# Tuning a nanobody against a bacterial transcriptional regulator

The target is a transcriptional regulator protein from Gammaproteobacteria.

Target sequence: MIDSGHVQADAALARRLELPEGAEVYRIRRLRFIDGRAVLYCEHYLNPAYFAGILDADLTQSLTALYAERYGIRYGRVRFDMLPTLLPQEAATMLKVTYGSPSLFITRVNRDQHDRVIDCDLEYWRYDALHIDVEAVANDEG

Starting nanobody, numbered sequentially along the chain: QVQLQESGGGLVQPGGSLRLSCAASGTIDYDDVLGWYRQAPGKERELVASILSIGITKYAESVEGRFTISRDNVKNTLYLQMNSLKPEDTAMYYCRDIFRNSWGQGTQVTVSS

Computed backbone of the complex, before any changes:
């Protein structure tokens, strides 16, 4: 857990959240570790219409559990975008790597059980923490 | 609360194969990382392989090319296919929900003639 607060959504974030540009949203910033090594810098952007009062909660716990228990919100479908990128300065500092180091940038646009867009996650993964292995099958996907 | 239960360990000859399974009960965070760890006698636990819900993986160098991690999000089950097993792969193998720091009880893999 790094911090949380209010921010104004830029054009790209606003489109992802289906909100007007400049809309005020919640931001929760986390740093995630595998065996003591920081591997993921994450920014969670929440639509305040669905999460009133969440910034006063314990944000060190599972956010998925918090959403379900306090707000009755369960994830439905999700859209992922994955893009190789260079780490911005803040993410590089948090991950203890050189500014501009390679990263896998993943965006997640999450919908709830009623197909409403509720949050958007921006994930900056250290490039050496992941390996993309894609296998396609010609059958029904479960 | 998530509970993790491993199975599929056993005794196998060098060069053999085993498939470990880890059944999860409860809710796993969609953005979480699941992994297999192992601990040989007198050694610290080490990460063997990890996987995200969208199938992105990572392997320890010592097992790359021989082990394959996978997950079935419908059955909420994590797998480790272990091929070309060596005596140095002998260890207790643990399933973990890494960001939640939840561990299974372990399953023993013994590679010996």
């Amino acid at each position: 857990m790094i911090d949380s607060g209010h921010v104004q959504a830029d054009a790209a974030l606003a489109r992802r959240l289906e909100l007007p540009e400049g809309a005020e949203v919640y931001r929760i910033r986390r740093l995630r570790f595998i065996d003591g090594r920081a591997v993921l810098y994450c920014e969670h952007y929440l639509n305040p219409a669905y999460f009133a009062g969440i910034l006063d909660a314990d944000l060190t716990q599972s956010l998925t559990a918090l959403y379900a228990e306090r707000y009755g919100i369960r994830y439905g479908r999700v859209r992922f975008d994955m893009l190789p990128t260079l780490l911005p300065q803040e993410a590089a500092t948090m991950l203890k790597v050189t500014y501009g180091s390679p990263s896998l940038f993943i965006t997640r646009v999450n919908r709830d059980q009623h197909d409403r867009v509720i949050d958007c996650d921006l994930e900056y993964w250290r490039y050496d923490a992941l390996h993309i292995d894609v296998e396609a099958v010609a059958n029904d996907e479960g | 609360q998530v509970q993790l239960q491993e199975s599929g360990g056993g005794l196998v000859q060098p060069g053999g194969s085993l498939r470990l399974s880890c059944a999860a009960s409860g809710t796993i965070d969609y953005d979480d990382v699941l992994g297999w760890y192992r601990q040989a006698p007198g050694k610290e636990r080490e990460l063997v392989a990890s996987i995200l819900s969208i199938g992105i993986t990572k392997y320890a160098e010592s097992v790359e090319g021989r082990f394959t991690i996978s997950r079935d999000n419908v059955k909420n089950t994590l797998y480790l296919q272990m091929n070309s097993l060596k005596p140095e792969d002998t260890a207790m193998y643990y399933c973990r929900d890494i960001f939640r720091n939840s561990w299974g009880q372990g399953t023993q893999v013994t590679v010996s003639s």

Every structure and outcome here comes from a computer model of the interface, not from measurement.

## The hydrophobic contacts of CDR2 and CDR3

Problem: Binder Ile56 touches target Leu130 and Ile132, binder Thr57 hydrogen-bonds to target His131's backbone, and binder Phe99 rests against target Arg32, Leu40 and Trp125. Is predicted binding weaker or stronger with I56V+T57Q+F99Y?

Solution: Weaker. The model cannot place this nanobody confidently, and no single change can be blamed. The starting design remains the baseline.

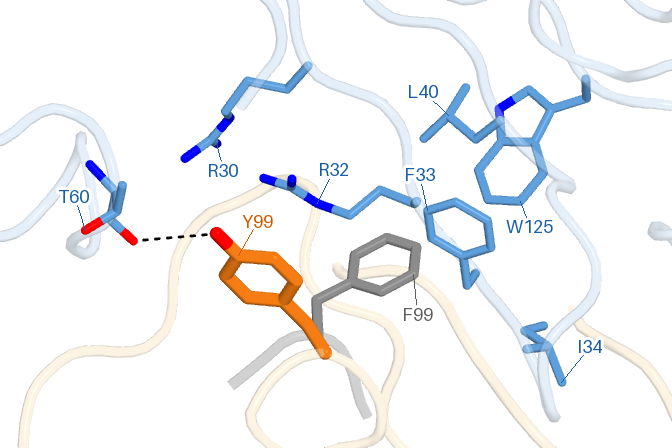
F99Y near target Arg32, Leu40 and Trp125, with the old side chain gray, the new one orange and target residues blue. Throughout, dashed lines are the polar contacts of just the one model drawn; the text counts only contacts that most of the models share.

Problem: Does I56N, which puts an amide where isoleucine meets target Leu130 and Ile132, improve or worsen modelled binding?

Solution: It worsens it, leaving no reliable pose. These greasy neighbors probably suit a hydrocarbon better than polar asparagine.

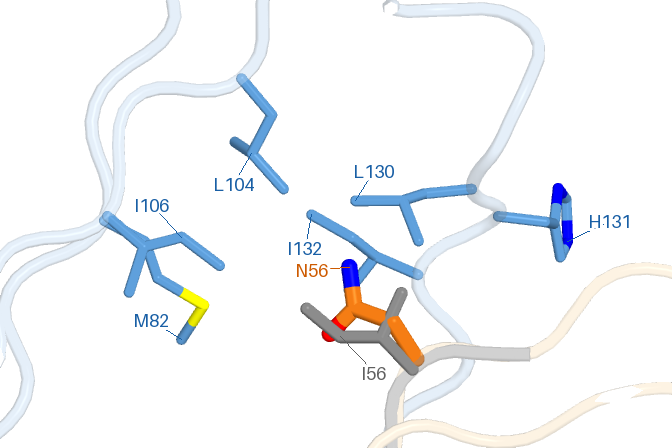
I56N overlaid on the baseline pose, near target Leu130 and Ile132.

Problem: F99I removes the ring lying against target Arg32, Leu40 and Trp125. What's the predicted binding outcome?

Solution: A reduction, with no convincing complex. Isoleucine is also hydrophobic, so the ring's size or flat face likely matters.

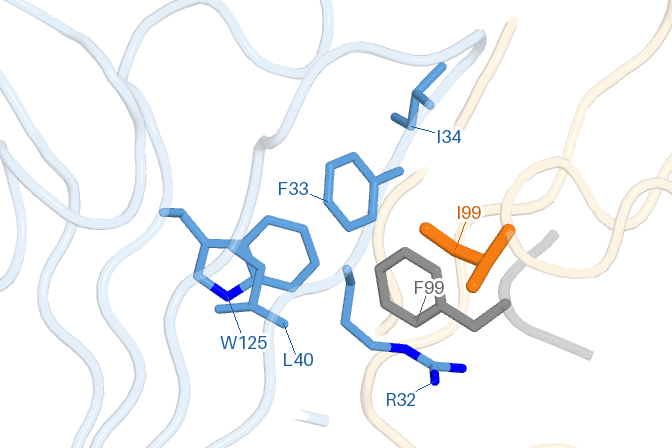
F99I beside target Arg32, Leu40 and Trp125.

## Contacts across the three loops

Problem: Binder Asp31 sits near like-charged target Glu123, and binder Arg96 forms a salt bridge with target Asp35. D31E+I56H+R96S+F99I changes both, along with the binder's hydrophobic Ile56 and Phe99. Is computed binding weaker or stronger?

Solution: Weaker, and the pose is uncertain. F99I already hurts alone, while glutamate keeps the negative charge and serine cannot form a salt bridge.

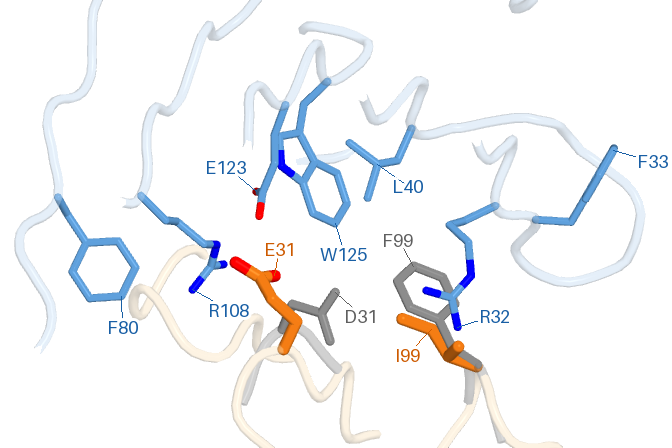
F99I and D31E overlaid on the baseline pose, near target Trp125 and Glu123.

Problem: Binder Tyr30 touches target Tyr75, binder Leu52 meets target Trp125 and Leu130, and binder Gly55 grazes target Asp133. Does Y30M+L52Y+G55K+I56Y, which also replaces the isoleucine against target Ile132, improve or worsen predicted binding?

Solution: It worsens it. No dependable pose emerges, perhaps because three larger side chains crowd CDR2.

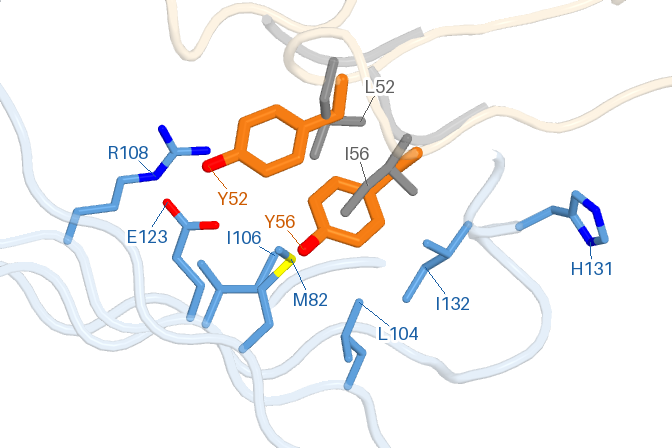
I56Y and L52Y overlaid on the baseline pose, near target Met82, Ile106 and Ile132.

Problem: Binder Val33, Ile54 and Ile56 touch target Trp125, Phe80 and Leu130 respectively, while binder Lys58 hydrogen-bonds to target Asp128's backbone. What's the expected binding outcome of V33P+I54L+I56L+K58I?

Solution: A reduction, without a trustworthy pose. Isoleucine cannot make lysine's side-chain hydrogen bond, and proline may distort CDR1.

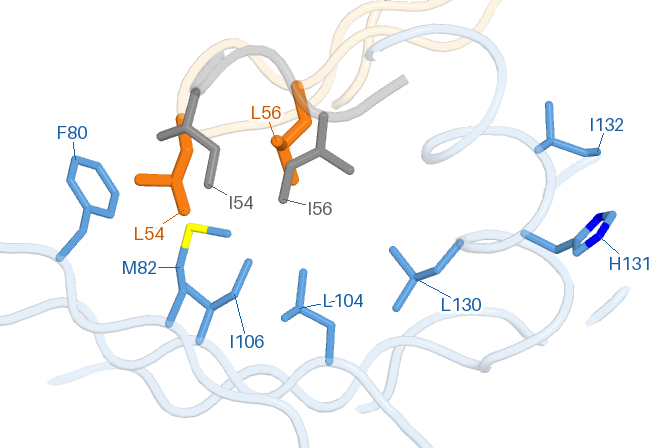
I56L and I54L beside target Phe80, Leu130 and Ile132.

Problem: Binder Asp29 hydrogen-bonds to target Ser62. D29Y+D31Q+I54M replaces it, the aspartate near target Glu123 and the isoleucine on target Phe80. Is modelled binding weaker or stronger?

Solution: Weaker, with no clear placement. Any relief of charge repulsion may be outweighed by the other changes.

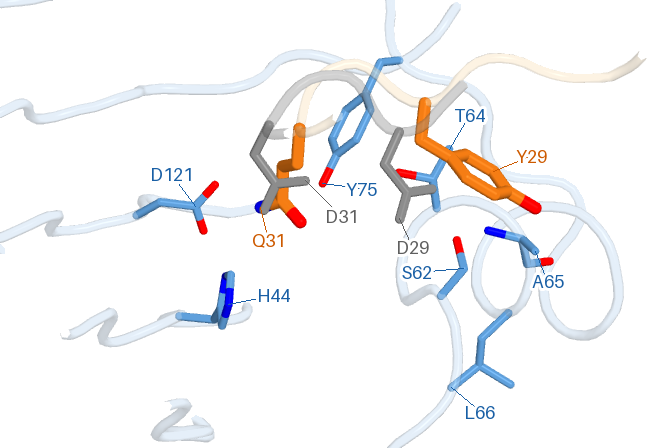
D31Q and D29Y overlaid on the baseline pose, near target His44, Ser62 and Thr64.

Problem: D29E+I54E+I98R+F99S lengthens the side chain bonded to target Ser62 and replaces those on target Phe80, Ile34 and Trp125. Does it improve or worsen predicted binding?

Solution: It worsens it, and the model settles on no firm pose. Making three hydrophobic residues charged or polar probably undermines packing.

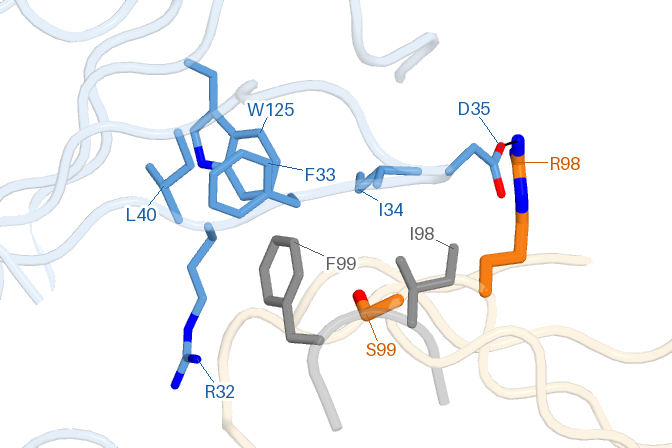
F99S and I98R beside target Ile34, Asp35 and Trp125.

Problem: D31I+V33I+F99I puts isoleucine in place of the acid near target Glu123 and two residues touching target Trp125. What's the computed binding outcome?

Solution: A reduction, with the pose unresolved. Losing the binder's Phe99 ring could explain it alone.

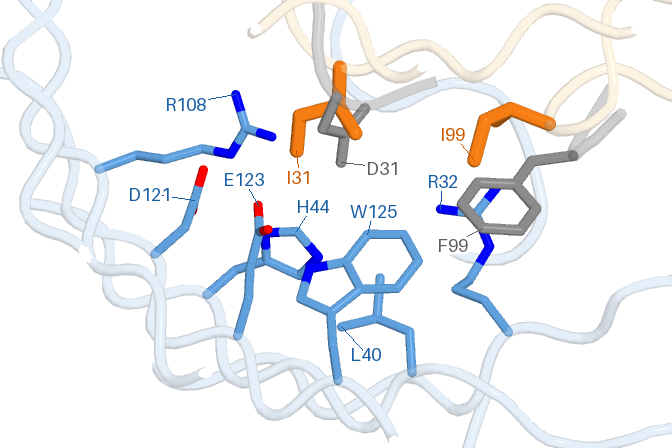
D31I and F99I overlaid on the baseline pose, near target Glu123 and Trp125.

## Around target Phe80, Arg108 and Glu123

Problem: I54V trims one carbon from the side chain against target Phe80. Is predicted binding weaker or stronger?

Solution: Neither, so the baseline stays. Binder Val54 touches target Phe80 and Met82, and binder Ser53 gains a hydrogen bond to target Arg108. The smaller hydrophobe seems tolerated, though the added contacts bring no evident benefit.

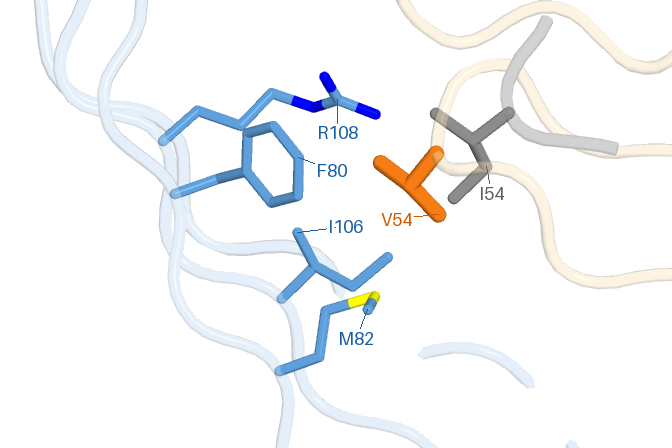
I54V beside target Phe80, Met82 and Arg108.

Problem: D31T+L52E+G55V+F99Y alters the acid near target Glu123, the glycine skimming target Asp133, and the leucine and phenylalanine on target Trp125. Does it improve or worsen expected binding?

Solution: It worsens it, giving no reliable complex. Burying glutamate against target Trp125 and Leu130 is one plausible cost.

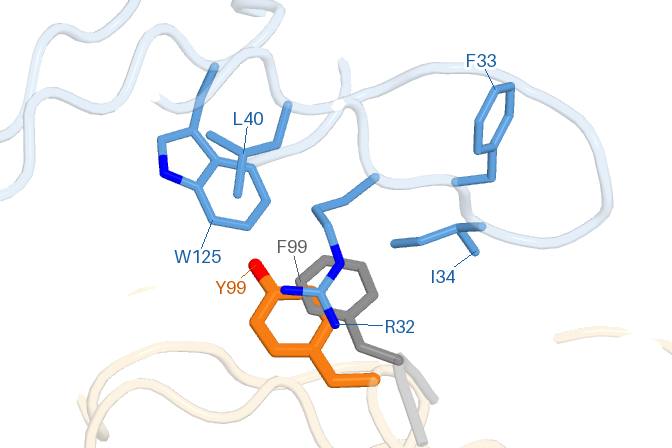
F99Y overlaid on the baseline pose, near target Arg32 and Trp125.

Problem: Binder Asp31 lies near target Glu123, binder Ser53 just reaches target Arg108, and binder Ile54 rests on target Phe80. What's the predicted binding outcome of D31P+S53D+I54V?

Solution: An improvement, and this design becomes the baseline. The pose shifts, and binder Pro31 nestles against target Leu40, Cys42, Glu123 and Trp125. Binder Asp53 forms a salt bridge with target Arg108, while binder Val54 meets target Phe80, Met82 and Ile106. Since I54V alone is neutral, the gain probably involves the other changes, which remove a repulsion and add an attraction.

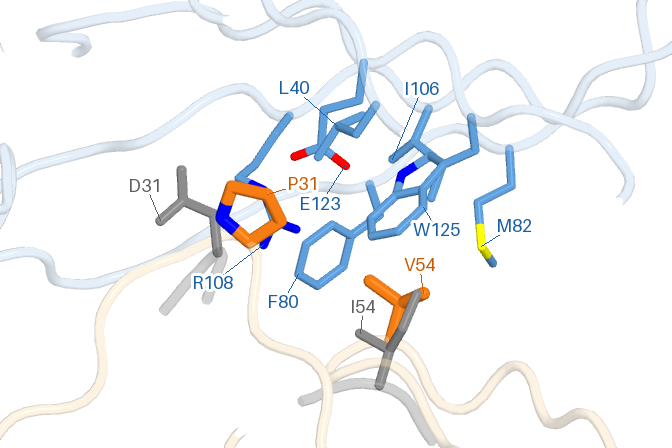
D31P and I54V beside target Glu123, Trp125, Phe80 and Met82.

## Around target Ile34, Thr64 and Trp125

Problem: I98F puts an aromatic ring where isoleucine touches target Ile34. Is modelled binding weaker or stronger?

Solution: Stronger, and the change joins the baseline. Binder Phe98 keeps target Ile34 and also reaches target Leu130, likely covering more hydrophobic surface.

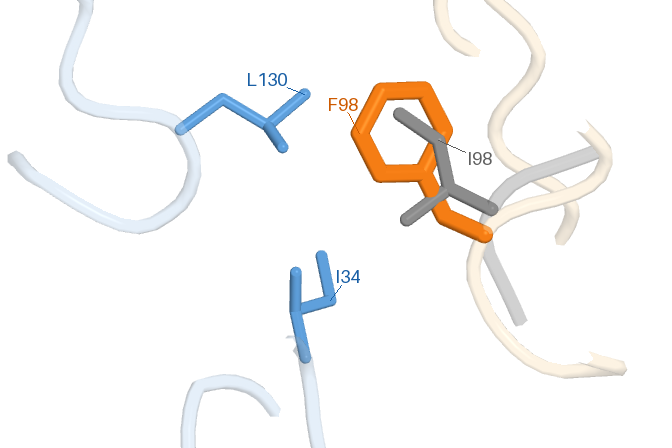
I98F beside target Ile34 and Leu130.

Problem: Binder Thr27 brushes target Thr64 and Ala65, and binder Asp32 has no steady partner. Binder Val33 touches target Trp125 and Leu130, while binder Arg100 grazes target Ser62. Does T27I+D32Y+V33I+R100G improve or worsen predicted binding?

Solution: It improves it, and all four changes carry forward. Binder Ile27 lies against target Thr64 and Ala65, binder Ile33 keeps only target Trp125, and binder Tyr32 and Gly100 make no lasting contact. Target Thr64 gains hydrogen bonds with binder Asp29 and Tyr30 but loses one with binder Ile28. CDR1 may sit more snugly, though no single change can take the credit.

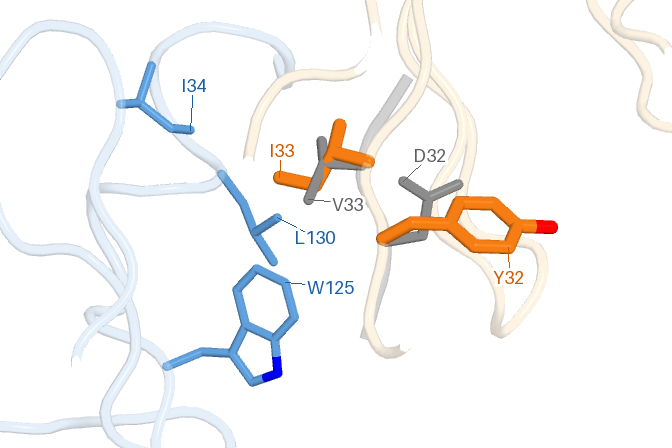
V33I and D32Y with target Ile34, Trp125 and Leu130.

Problem: Binder Ile27 touches target Thr64 and Ala65, binder Pro31 meets target Cys42, Glu123 and Trp125, and binder Val54 occupies the target's Phe80 patch. Binder Phe99 now spans target Arg32, Phe33, Ile34, Val39, Leu40 and Trp125. Is computed binding weaker or stronger with I27T+P31I+V54I+F99I?

Solution: Far weaker. In a shifted pose, binder Thr27 and Ile31 lack steady contacts, and binder Asp29 loses its hydrogen bonds to target Ser62, Leu63 and Thr64. Binder Ile54 keeps its patch, but binder Ile99 retains only target Arg32, Ile34 and Trp125. Binder Tyr32 now reaches target Leu40 and Trp125, apparently too little compensation.

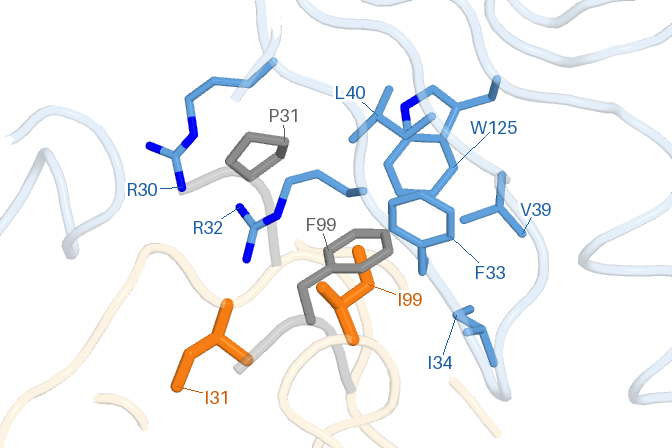
F99I and P31I with target Arg32, Leu40 and Trp125.

Problem: P31E+L52F+R96K+F99Y replaces three residues touching target Trp125, plus the arginine paired with target Asp35. Does it improve or worsen predicted binding?

Solution: It worsens it greatly, leaving no credible pose. Glutamate may restore the repulsion with target Glu123, and the bulkier side chains may fit poorly.

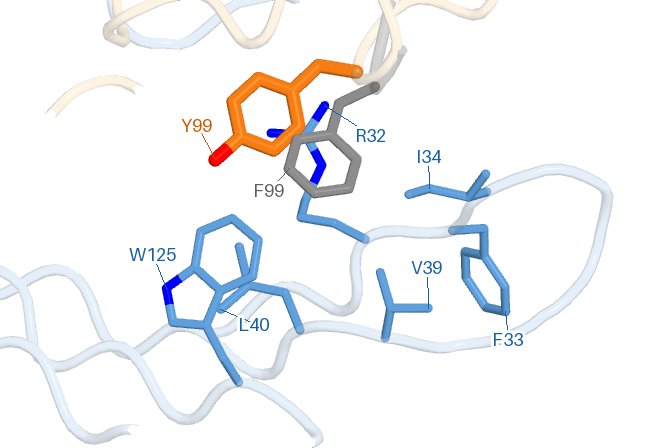
F99Y overlaid on the baseline pose, near target Phe33, Val39 and Trp125.

## The whole interface

The best design carries T27I+D31P+D32Y+V33I+S53D+I54V+I98F+R100G. It is predicted to bind far better than the start, with a confidently modelled interface.

Final sequence: QVQLQESGGGLVQPGGSLRLSCAASGIIDYPYILGWYRQAPGKERELVASILDVGITKYAESVEGRFTISRDNVKNTLYLQMNSLKPEDTAMYYCRDFFGNSWGQGTQVTVSS

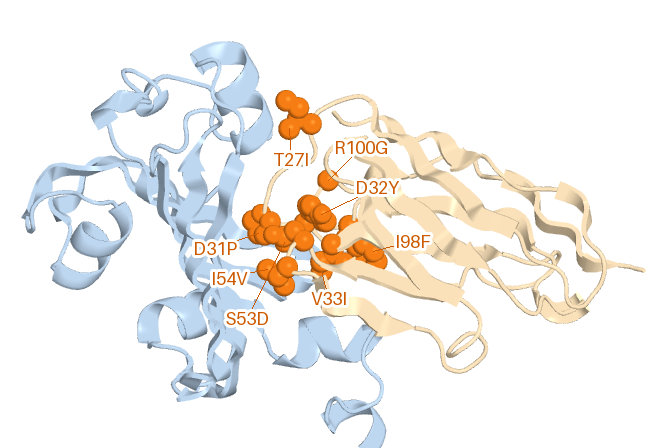
The final complex, with the target pale blue, the binder pale orange and changed side chains as orange spheres.

The predictions favor hydrophobic packing around target Trp125, supplied by binder Pro31, Ile33, Leu52 and the aromatic Phe99. They also favor a ring at binder position 98 against target Ile34, and aliphatic side chains at binder positions 54 and 56, which end up against target Met82.

Complementary charges surround this core. Binder Asp53 pairs with target Arg108, binder Arg96 with target Asp35, and binder Asp29 with target Arg30 and Arg32. Binder Ile27, Asp29 and Tyr30 also hold the stretch around target Thr64 through packing and hydrogen bonds.

The clearest changes to avoid are F99I and I56N, since each weakens predicted binding alone. An acid at binder position 31 or 52, or tyrosine at 99, also looks unfavorable, although that evidence comes only from combined changes.